# Editing a nanobody against a YlxR domain-containing protein

The target was a YlxR domain-containing protein from Chloroflexota.

Target sequence: MKSNSKKQSPRQRHVPERSCIACRGKKAKRDLIRLVSGTGFVEIDLKCKGVGRGVYLCPIRECWETGLKSNRLEYALRAKLTSENRQALVEYGQNLPRKRENHS

Starting nanobody, numbered sequentially along the chain: QVQLVESGGGLVQPGGSLRLSCAASGFSFRGHVLNWVRQPPGKGLEWVSGIGSSGLLRVYADSVEGRFTIIRDNDKKMVYLQMTSLKTEDTAVYYCAKDSGFIPGLEEYWPFHEGQGTQVTVSS

Co-folded model of the target and the binder:
């Protein structure tokens, strides 16, 4: 059986791609964690259902460490992170696994 | 220290309903994602549902979507799991968990859970 059906899909079946704000890597949108500026808090939008401006981070600790240390997140969301909000996001990132591309 | 205390489990018949509760303390509850995870007999932990800070961004495992509802009350520092149309495969110890539980691009991973959980048994 030829595999032409996989290469020649008549309709677009690819999930849209987004760039991680920390590492700039492009990944399928559903493979990234989306942060949205909601009412009063920047919050995690695990299934990309939140309305409004969003940014994306890889689900790895290193990207969260980089992404949360800079003003890049606040600039992209046009939102200020309060100390409480930032601490919650930092703690979330600390529970993520370290880099998956471990070349061991 | 962070504490998450689950309650509300019990024995129900297939098709029945239960509401699980989780009382939280020792952290700034409002800012964190909360999750329900479960451990079926003889199996590892399995993510069930998560809820964002606002209470409006709710996500579910495919196996429970349409039957379970996650709710949070930030004033009372509570998270709930309303379960309906229960099936025998829903039998498990249920835990609530702070922050990560569902990790996109990976199978689910739970670095830890806090409480002893609450047993749900669905049996005819």
């Amino acid at each position: 059986m030829k595999s032409n059906s996989k290469k020649q899909s008549p309709r677009q079946r690819h999930v849209p791609e987004r760039s991680c704000i920390a590492c700039r890597g492009k990944k399928a949108k559903r493979d990234l964690i989306r942060l949205v500026s909601g009412t009063g808090f920047v919050e995690i939008d695990l299934k990309c259902k939140g309305v409004g401006r969003g940014v994306y981070l890889c689900p790895i600790r290193e990207c969260w460490e980089t992404g949360l240390k800079s003003n890049r997140l606040e600039y992209a969301l046009r939102a200020k992170l309060t100390s409480e909000n930032r601490q919650a996001l930092v703690e979330y990132g600390q529970n993520l696994p370290r880099k998956r591309e471990n070349h061991s | 220290q962070v504490q998450l205390v689950e309650s509300g489990g019990g024995l129900v018949q297939p098709g029945g309903s239960l509401r699980l509760s989780c009382a939280a303390s020792g952290f700034s509850f409002r800012g964190h994602v909360l999750n329900w995870v479960r451990q079926p007999p003889g199996k590892g932990l399995e993510w069930v549902s998560g809820i964002g800070s606002s209470g409006l961004l709710r996500v579910y495992a495919d196996s429970v979507e349409g039957r379970f509802t996650i709710i949070r009350d930030n004033d009372k520092k509570m998270v709930y799991l309303q379960m309906t149309s229960l099936k025998t495969e829903d039998t498990a110890v249920y835990y609530c968990a702070k922050d990560s539980g569902f990790i996109p691009g990976l199978e689910e991973y739970w670095p830890f859970h806090e409480g002893q959980g609450t047993q749900v048994t669905v049996s005819s």

Every structure described here, and every gain, loss or lack of change in binding, was computed rather than measured.

## S54R

S54R was evaluated for its effect on binding, and the prediction was strongly unfavorable. In the starting design, binder Ser54 was hydrogen-bonded to target Glu43 through both its backbone and its hydroxyl group. With Arg54, the nanobody could not be placed reliably on the target.

An arginine near a glutamate can form a salt bridge, but its charged group lies much farther from the backbone than a serine hydroxyl does. The edit probably sacrificed a close polar fit that the longer side chain could not reproduce. The starting sequence remained the working design.

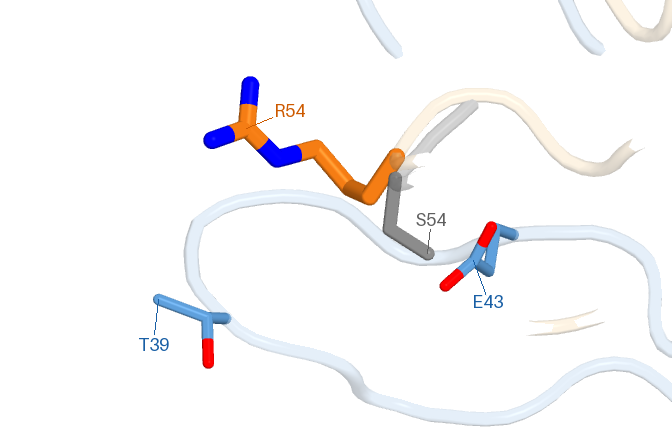
S54R laid onto the earlier pose near target Thr39 and Glu43, with the old side chain in gray, the new one in orange and target residues in blue. Each close-up shows one of several predicted models, with close polar atoms joined by dashes; the description keeps to bonds found in a majority of the models.

## G105K

The predicted consequence of G105K was greatly weakened binding, and the edit was dropped. Binder Gly105 had only grazed target Arg30 and Asp31, and the mutant yielded no dependable model of the complex. Lysine would complement the aspartate but repel the arginine. Glycine also permits backbone conformations that are costly for other residues, so the loop may have needed it for shape.

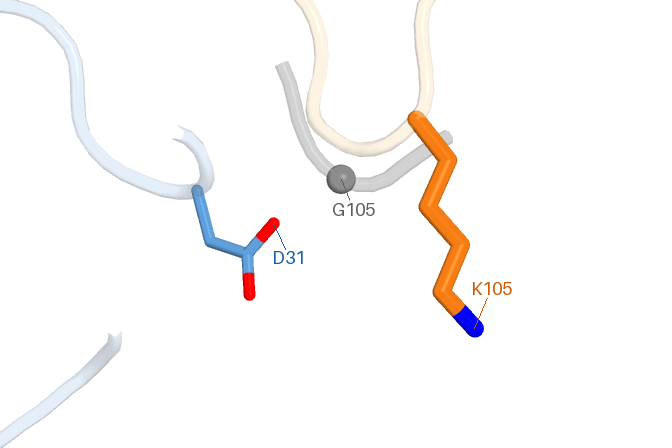
G105K beside target Asp31.

## S53R

The S53R mutant was compared with the working design, and its predicted binding was far worse. Binder Ser53 had formed a hydrogen bond from its backbone to target Glu43. Such a bond can in principle survive a change of side chain, yet no clear binding mode emerged with Arg53. The bulk or charge of arginine may have disturbed the approach of the loop, and serine was kept.

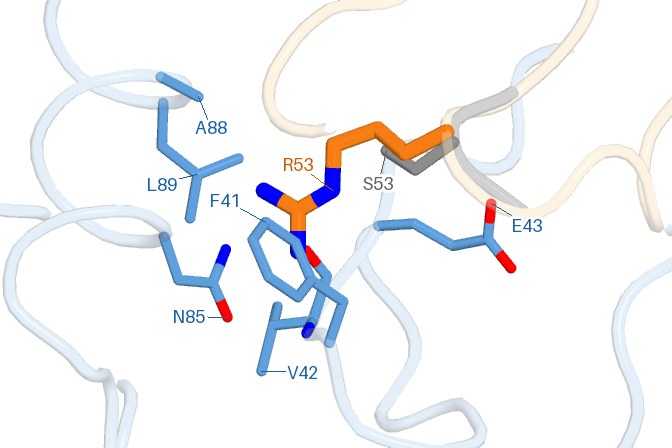
S53R laid onto the earlier pose, among target residues including Phe41, Glu43, Asn85 and Ala88.

## S53Y

For S53Y, the computed verdict was unfavorable, though less so than for arginine. Binder Tyr53 retained the backbone hydrogen bond to target Glu43 and added packing against Phe41 and Glu43. These contacts did not explain the loss. Since both larger residues fared worse, position 53 appeared to suit a small side chain, and Ser53 stayed.

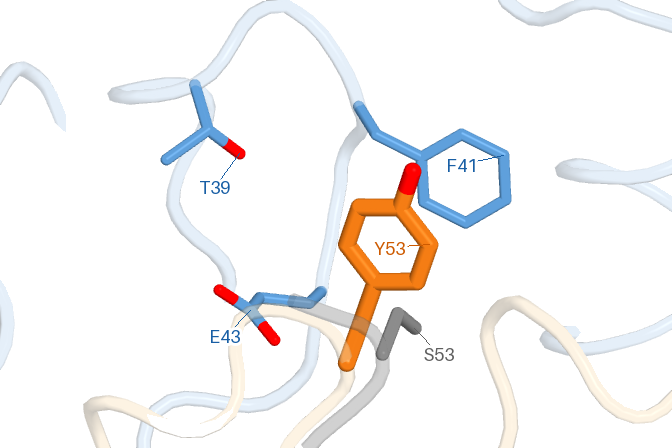
S53Y with target Thr39, Phe41 and Glu43.

## L106P

L106P resulted in much weaker predicted binding and was set aside. Binder Leu106 had made only marginal contact with target Arg100, but with proline the placement of the nanobody became uncertain. So slight a contact was unlikely to account for the effect. Proline restricts the backbone and lacks an amide hydrogen, and it may have distorted the long loop that also carried binder Ile103 and Pro104.

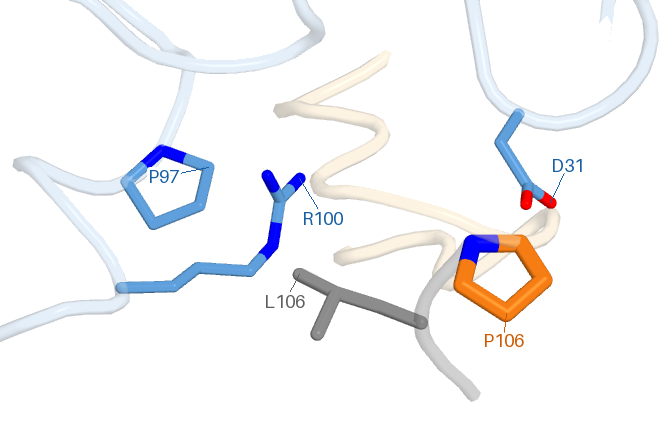
L106P laid onto the earlier pose near target Asp31, Pro97 and Arg100.

## I103Y

Against the working design, the I103Y mutant was predicted to bind far worse. Binder Ile103 had rested against target Pro59 and Leu96, an aliphatic side chain meeting a nonpolar surface. No trustworthy arrangement was found for the mutant. A long, rigid ring ending in a hydroxyl probably fitted this surface poorly, and the edit was not retained.

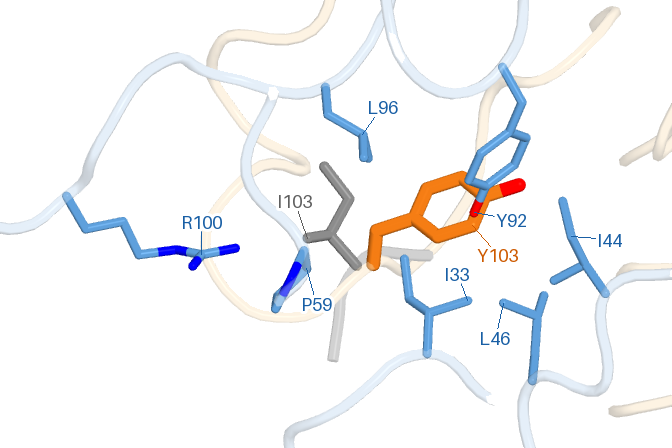
I103Y laid onto the earlier pose, among target residues including Ile33, Pro59, Tyr92 and Leu96.

## I103L

I103L was assessed next, and the prediction was strongly unfavorable. The packing of binder Ile103 against target Pro59 and Leu96 gave way to a complex too uncertain to interpret. Leucine matches isoleucine in size and is similarly hydrophobic, but it branches one carbon farther from the backbone. The result suggested that side-chain shape, or its influence on the loop, mattered here. Ile103 was kept.

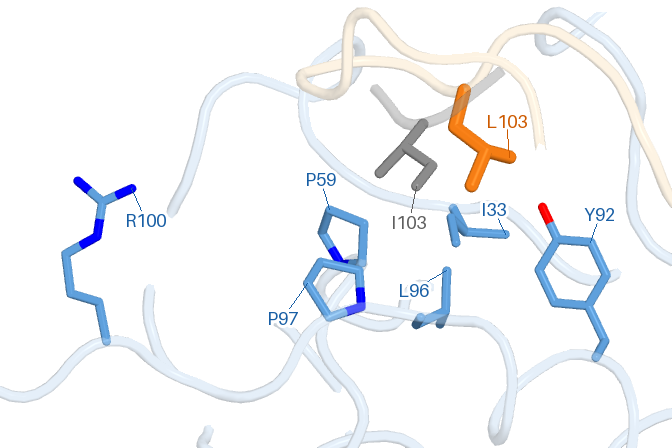
I103L with target Ile33, Pro59, Tyr92, Leu96, Pro97 and Arg100.

## P104R

The computed consequence of P104R was a large loss of binding, which left the working design unchanged. Binder Pro104 had lain against target Ile33, whereas the mutant had no well-defined position on the target. The edit exchanged a compact nonpolar ring for a flexible cation in a region that also held target Arg30. Lost packing, a looser loop and charge repulsion were all plausible causes.

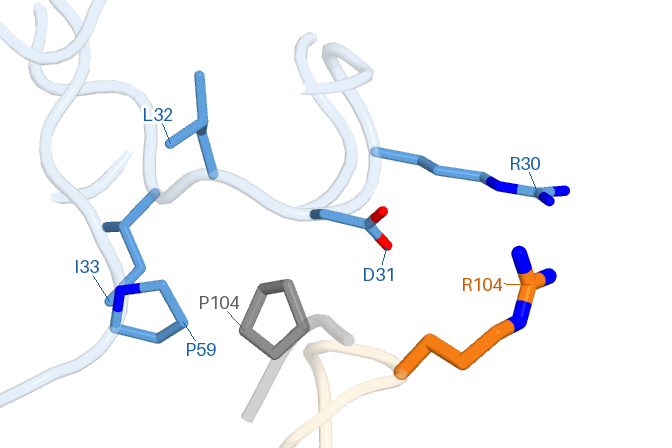
P104R with target Arg30, Asp31, Leu32, Ile33 and Pro59.

## D99I

When the D99I mutant was set against the working design, its modelled binding was far worse. Binder Asp99 had sat close to the like charge of target Glu91, but it had also packed against Tyr92 and hydrogen-bonded to Asn95. Isoleucine removed the apparent repulsion along with the side chain's ability to form hydrogen bonds, and no reliable complex resulted. The polar role of the aspartate probably outweighed its electrostatic cost, and it was retained.

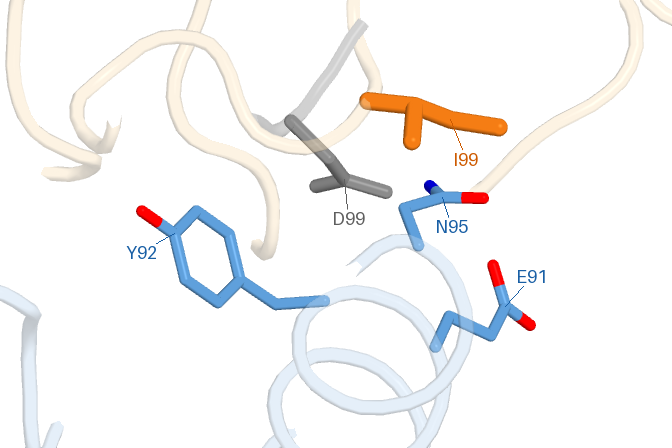
D99I laid onto the earlier pose near target Glu91, Tyr92 and Asn95.

## I103M

I103M was evaluated, and the computed effect on binding was unfavorable. The loss was smaller than with tyrosine or leucine, although the model was again too uncertain to show whether packing on target Pro59 and Leu96 survived. Methionine is flexible and can adapt to many nonpolar surfaces. That it also fell short supported the inference that the β-branched shape of isoleucine mattered, and binder Ile103 remained.

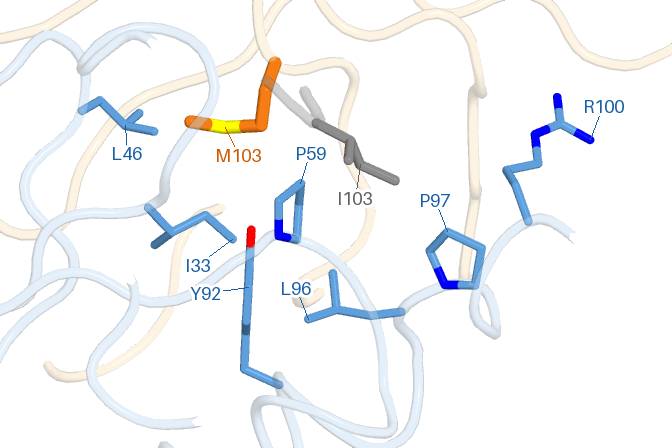
I103M among target residues including Ile33, Leu46, Pro59 and Leu96.

## G52S

G52S led to weakened predicted binding and was not carried forward. Binder Gly52 had been only just in contact with target Glu43, and the contacts of Ser52 could not be established. This glycine directly preceded binder Ser53 and Ser54, which both bonded to Glu43. Even a small side chain may have crowded the turn or shifted its backbone.

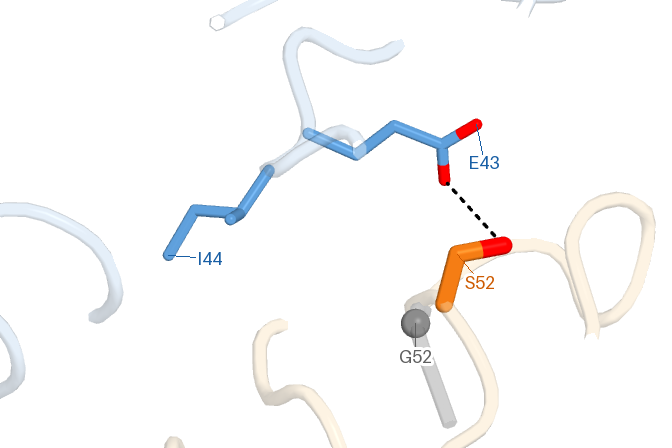
G52S beside target Glu43 and Ile44.

## G31Y

The G31Y mutant was compared with the working design, and its predicted binding was better. Binder Gly31 had merely brushed target Phe41 and Ala88. Tyr31 packed against Phe41 and against Glu84 and Asn85 on a neighboring target helix. Binder Ser53 also gained packing against Phe41.

The ring appeared to occupy space that glycine had left empty between a target loop and the helix, giving Phe41 an aromatic partner. Unlike the glycines at positions 52 and 105, this one proved replaceable by the residue tried. The mutant became the working design.

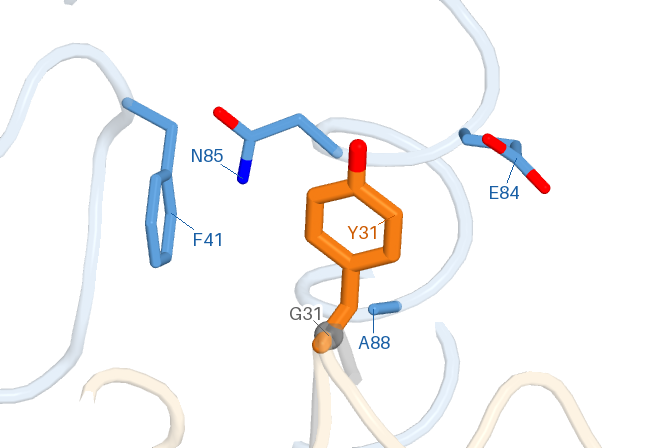
G31Y with target Phe41, Glu84, Asn85 and Ala88.

## Y31F

Y31F was tested in the new working design, and the predicted effect was neutral. Binder Phe31 packed against target Phe41, Glu84 and Asn85, just as Tyr31 had. The two residues differ only by a hydroxyl group, so the benefit at this position most likely came from the ring. With no clear advantage to the edit, Tyr31 was kept.

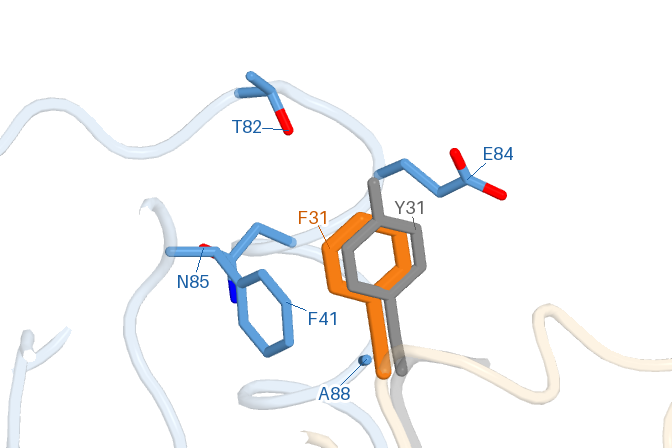
Y31F with target Phe41, Thr82, Glu84, Asn85 and Ala88.

## P104I

The modelled consequence of P104I was weakened binding. In the working design, binder Pro104 made only light contact with target Arg30, Asp31, Leu32, Ile33 and Pro59. Ile104 packed against target Leu46 instead. Binder Leu57 also gained contact with Leu46, while binder Phe102 lost its packing against target Lys47.

These changes suggested a rearrangement of the loop. Because a charged and a hydrophobic replacement had both fared worse, proline probably contributed through its compact shape and backbone restraint. It stayed in place.

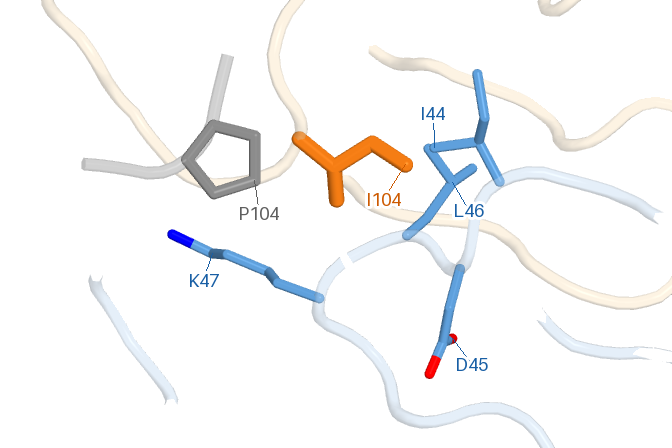
P104I near target Ile44, Asp45, Leu46 and Lys47, with the old binder laid onto the new pose.

## L57S

Relative to the working design, the L57S mutant was predicted to bind better. Binder Leu57 had lain against the acidic target residues Glu43 and Asp45. Ser57 packed against Asp45 and Leu46 and hydrogen-bonded to the target backbone at Leu46 and Lys47. Elsewhere, binder Pro104 gained packing against Leu46, and binder Phe102 lost its packing against Lys47.

A small hydroxyl-bearing residue probably suited this loop because it could approach the backbone closely without pressing a hydrocarbon against carboxylates. The Phe102 contact had also disappeared with P104I, so its loss alone did not decide the outcome. L57S joined G31Y in the working design.

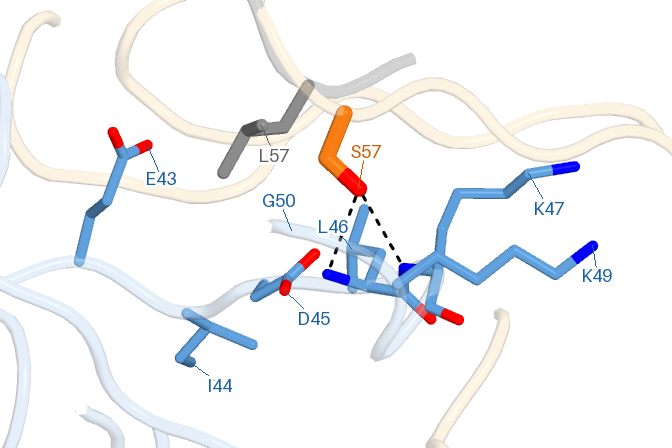
L57S among target residues including Glu43, Asp45, Leu46 and Lys47.

## V33I

V33I was evaluated for its effect on binding, and the prediction was neutral. Binder Val33 packed against target Ile44, Leu46 and Tyr92, and isoleucine reached the same hydrophobic cluster. The extra carbon found no new partner, and a hydrogen bond between binder Ser53 and target Glu43 was lost. The site appeared to accept either β-branched residue, and valine was retained.

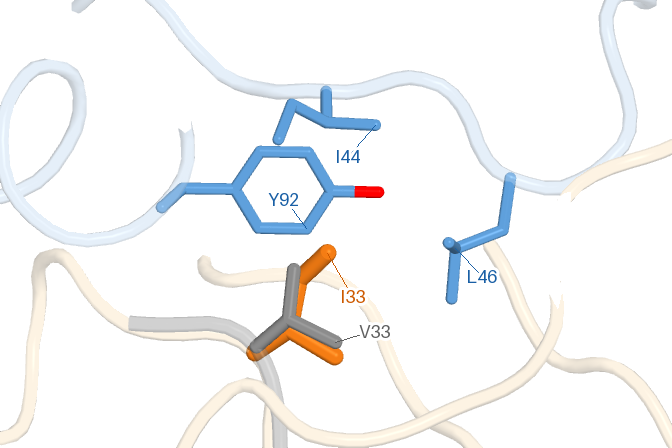
V33I with target Ile44, Leu46 and Tyr92.

## The final design and the target's preferences

The best design carried G31Y and L57S, and its predicted binding was far better than that of the starting nanobody. Its interface was modelled with confidence.

Final sequence: QVQLVESGGGLVQPGGSLRLSCAASGFSFRYHVLNWVRQPPGKGLEWVSGIGSSGLSRVYADSVEGRFTIIRDNDKKMVYLQMTSLKTEDTAVYYCAKDSGFIPGLEEYWPFHEGQGTQVTVSS

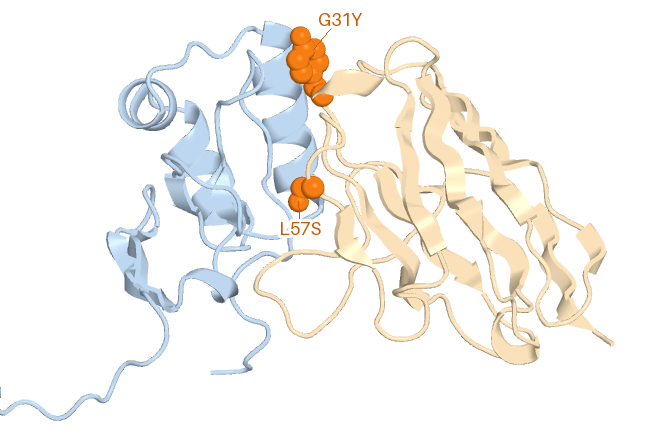
The final complex, with the target in pale blue, the binder in pale orange and the side chains introduced by G31Y and L57S as orange spheres.

The predictions favored small polar residues along the target segment from Thr39 to Lys47. Binder Ser53 and Ser54 bonded to target Glu43, Ser57 bonded to the target backbone, and glycine was preferred to serine at binder position 52. An aromatic ring at binder position 31, either tyrosine or phenylalanine, bridged target Phe41 and the helix at Glu84 and Asn85.

Farther along that helix, binder His32 packed against target Ala88 and Glu91, and binder Lys98 formed a salt bridge with Glu91. Neither was varied, nor was binder Val59, which met target Leu46 and Lys47. Binder Asp99, lying against target Tyr92, was preferred to isoleucine despite the nearby negative charge.

On the target's nonpolar surfaces, the predictions favored particular shapes: valine or isoleucine at binder position 33 against Ile44, Leu46 and Tyr92, isoleucine at 103 against Leu96, and proline at 104 against Ile33 and Leu46. Binder Leu106 finished against target Pro59 and Pro97. The predictions weighed against bulky residues at 53 and 54, against adding long cations merely because an acidic residue was near, and against every edit tried from 103 to 106, even the exchange of isoleucine for leucine.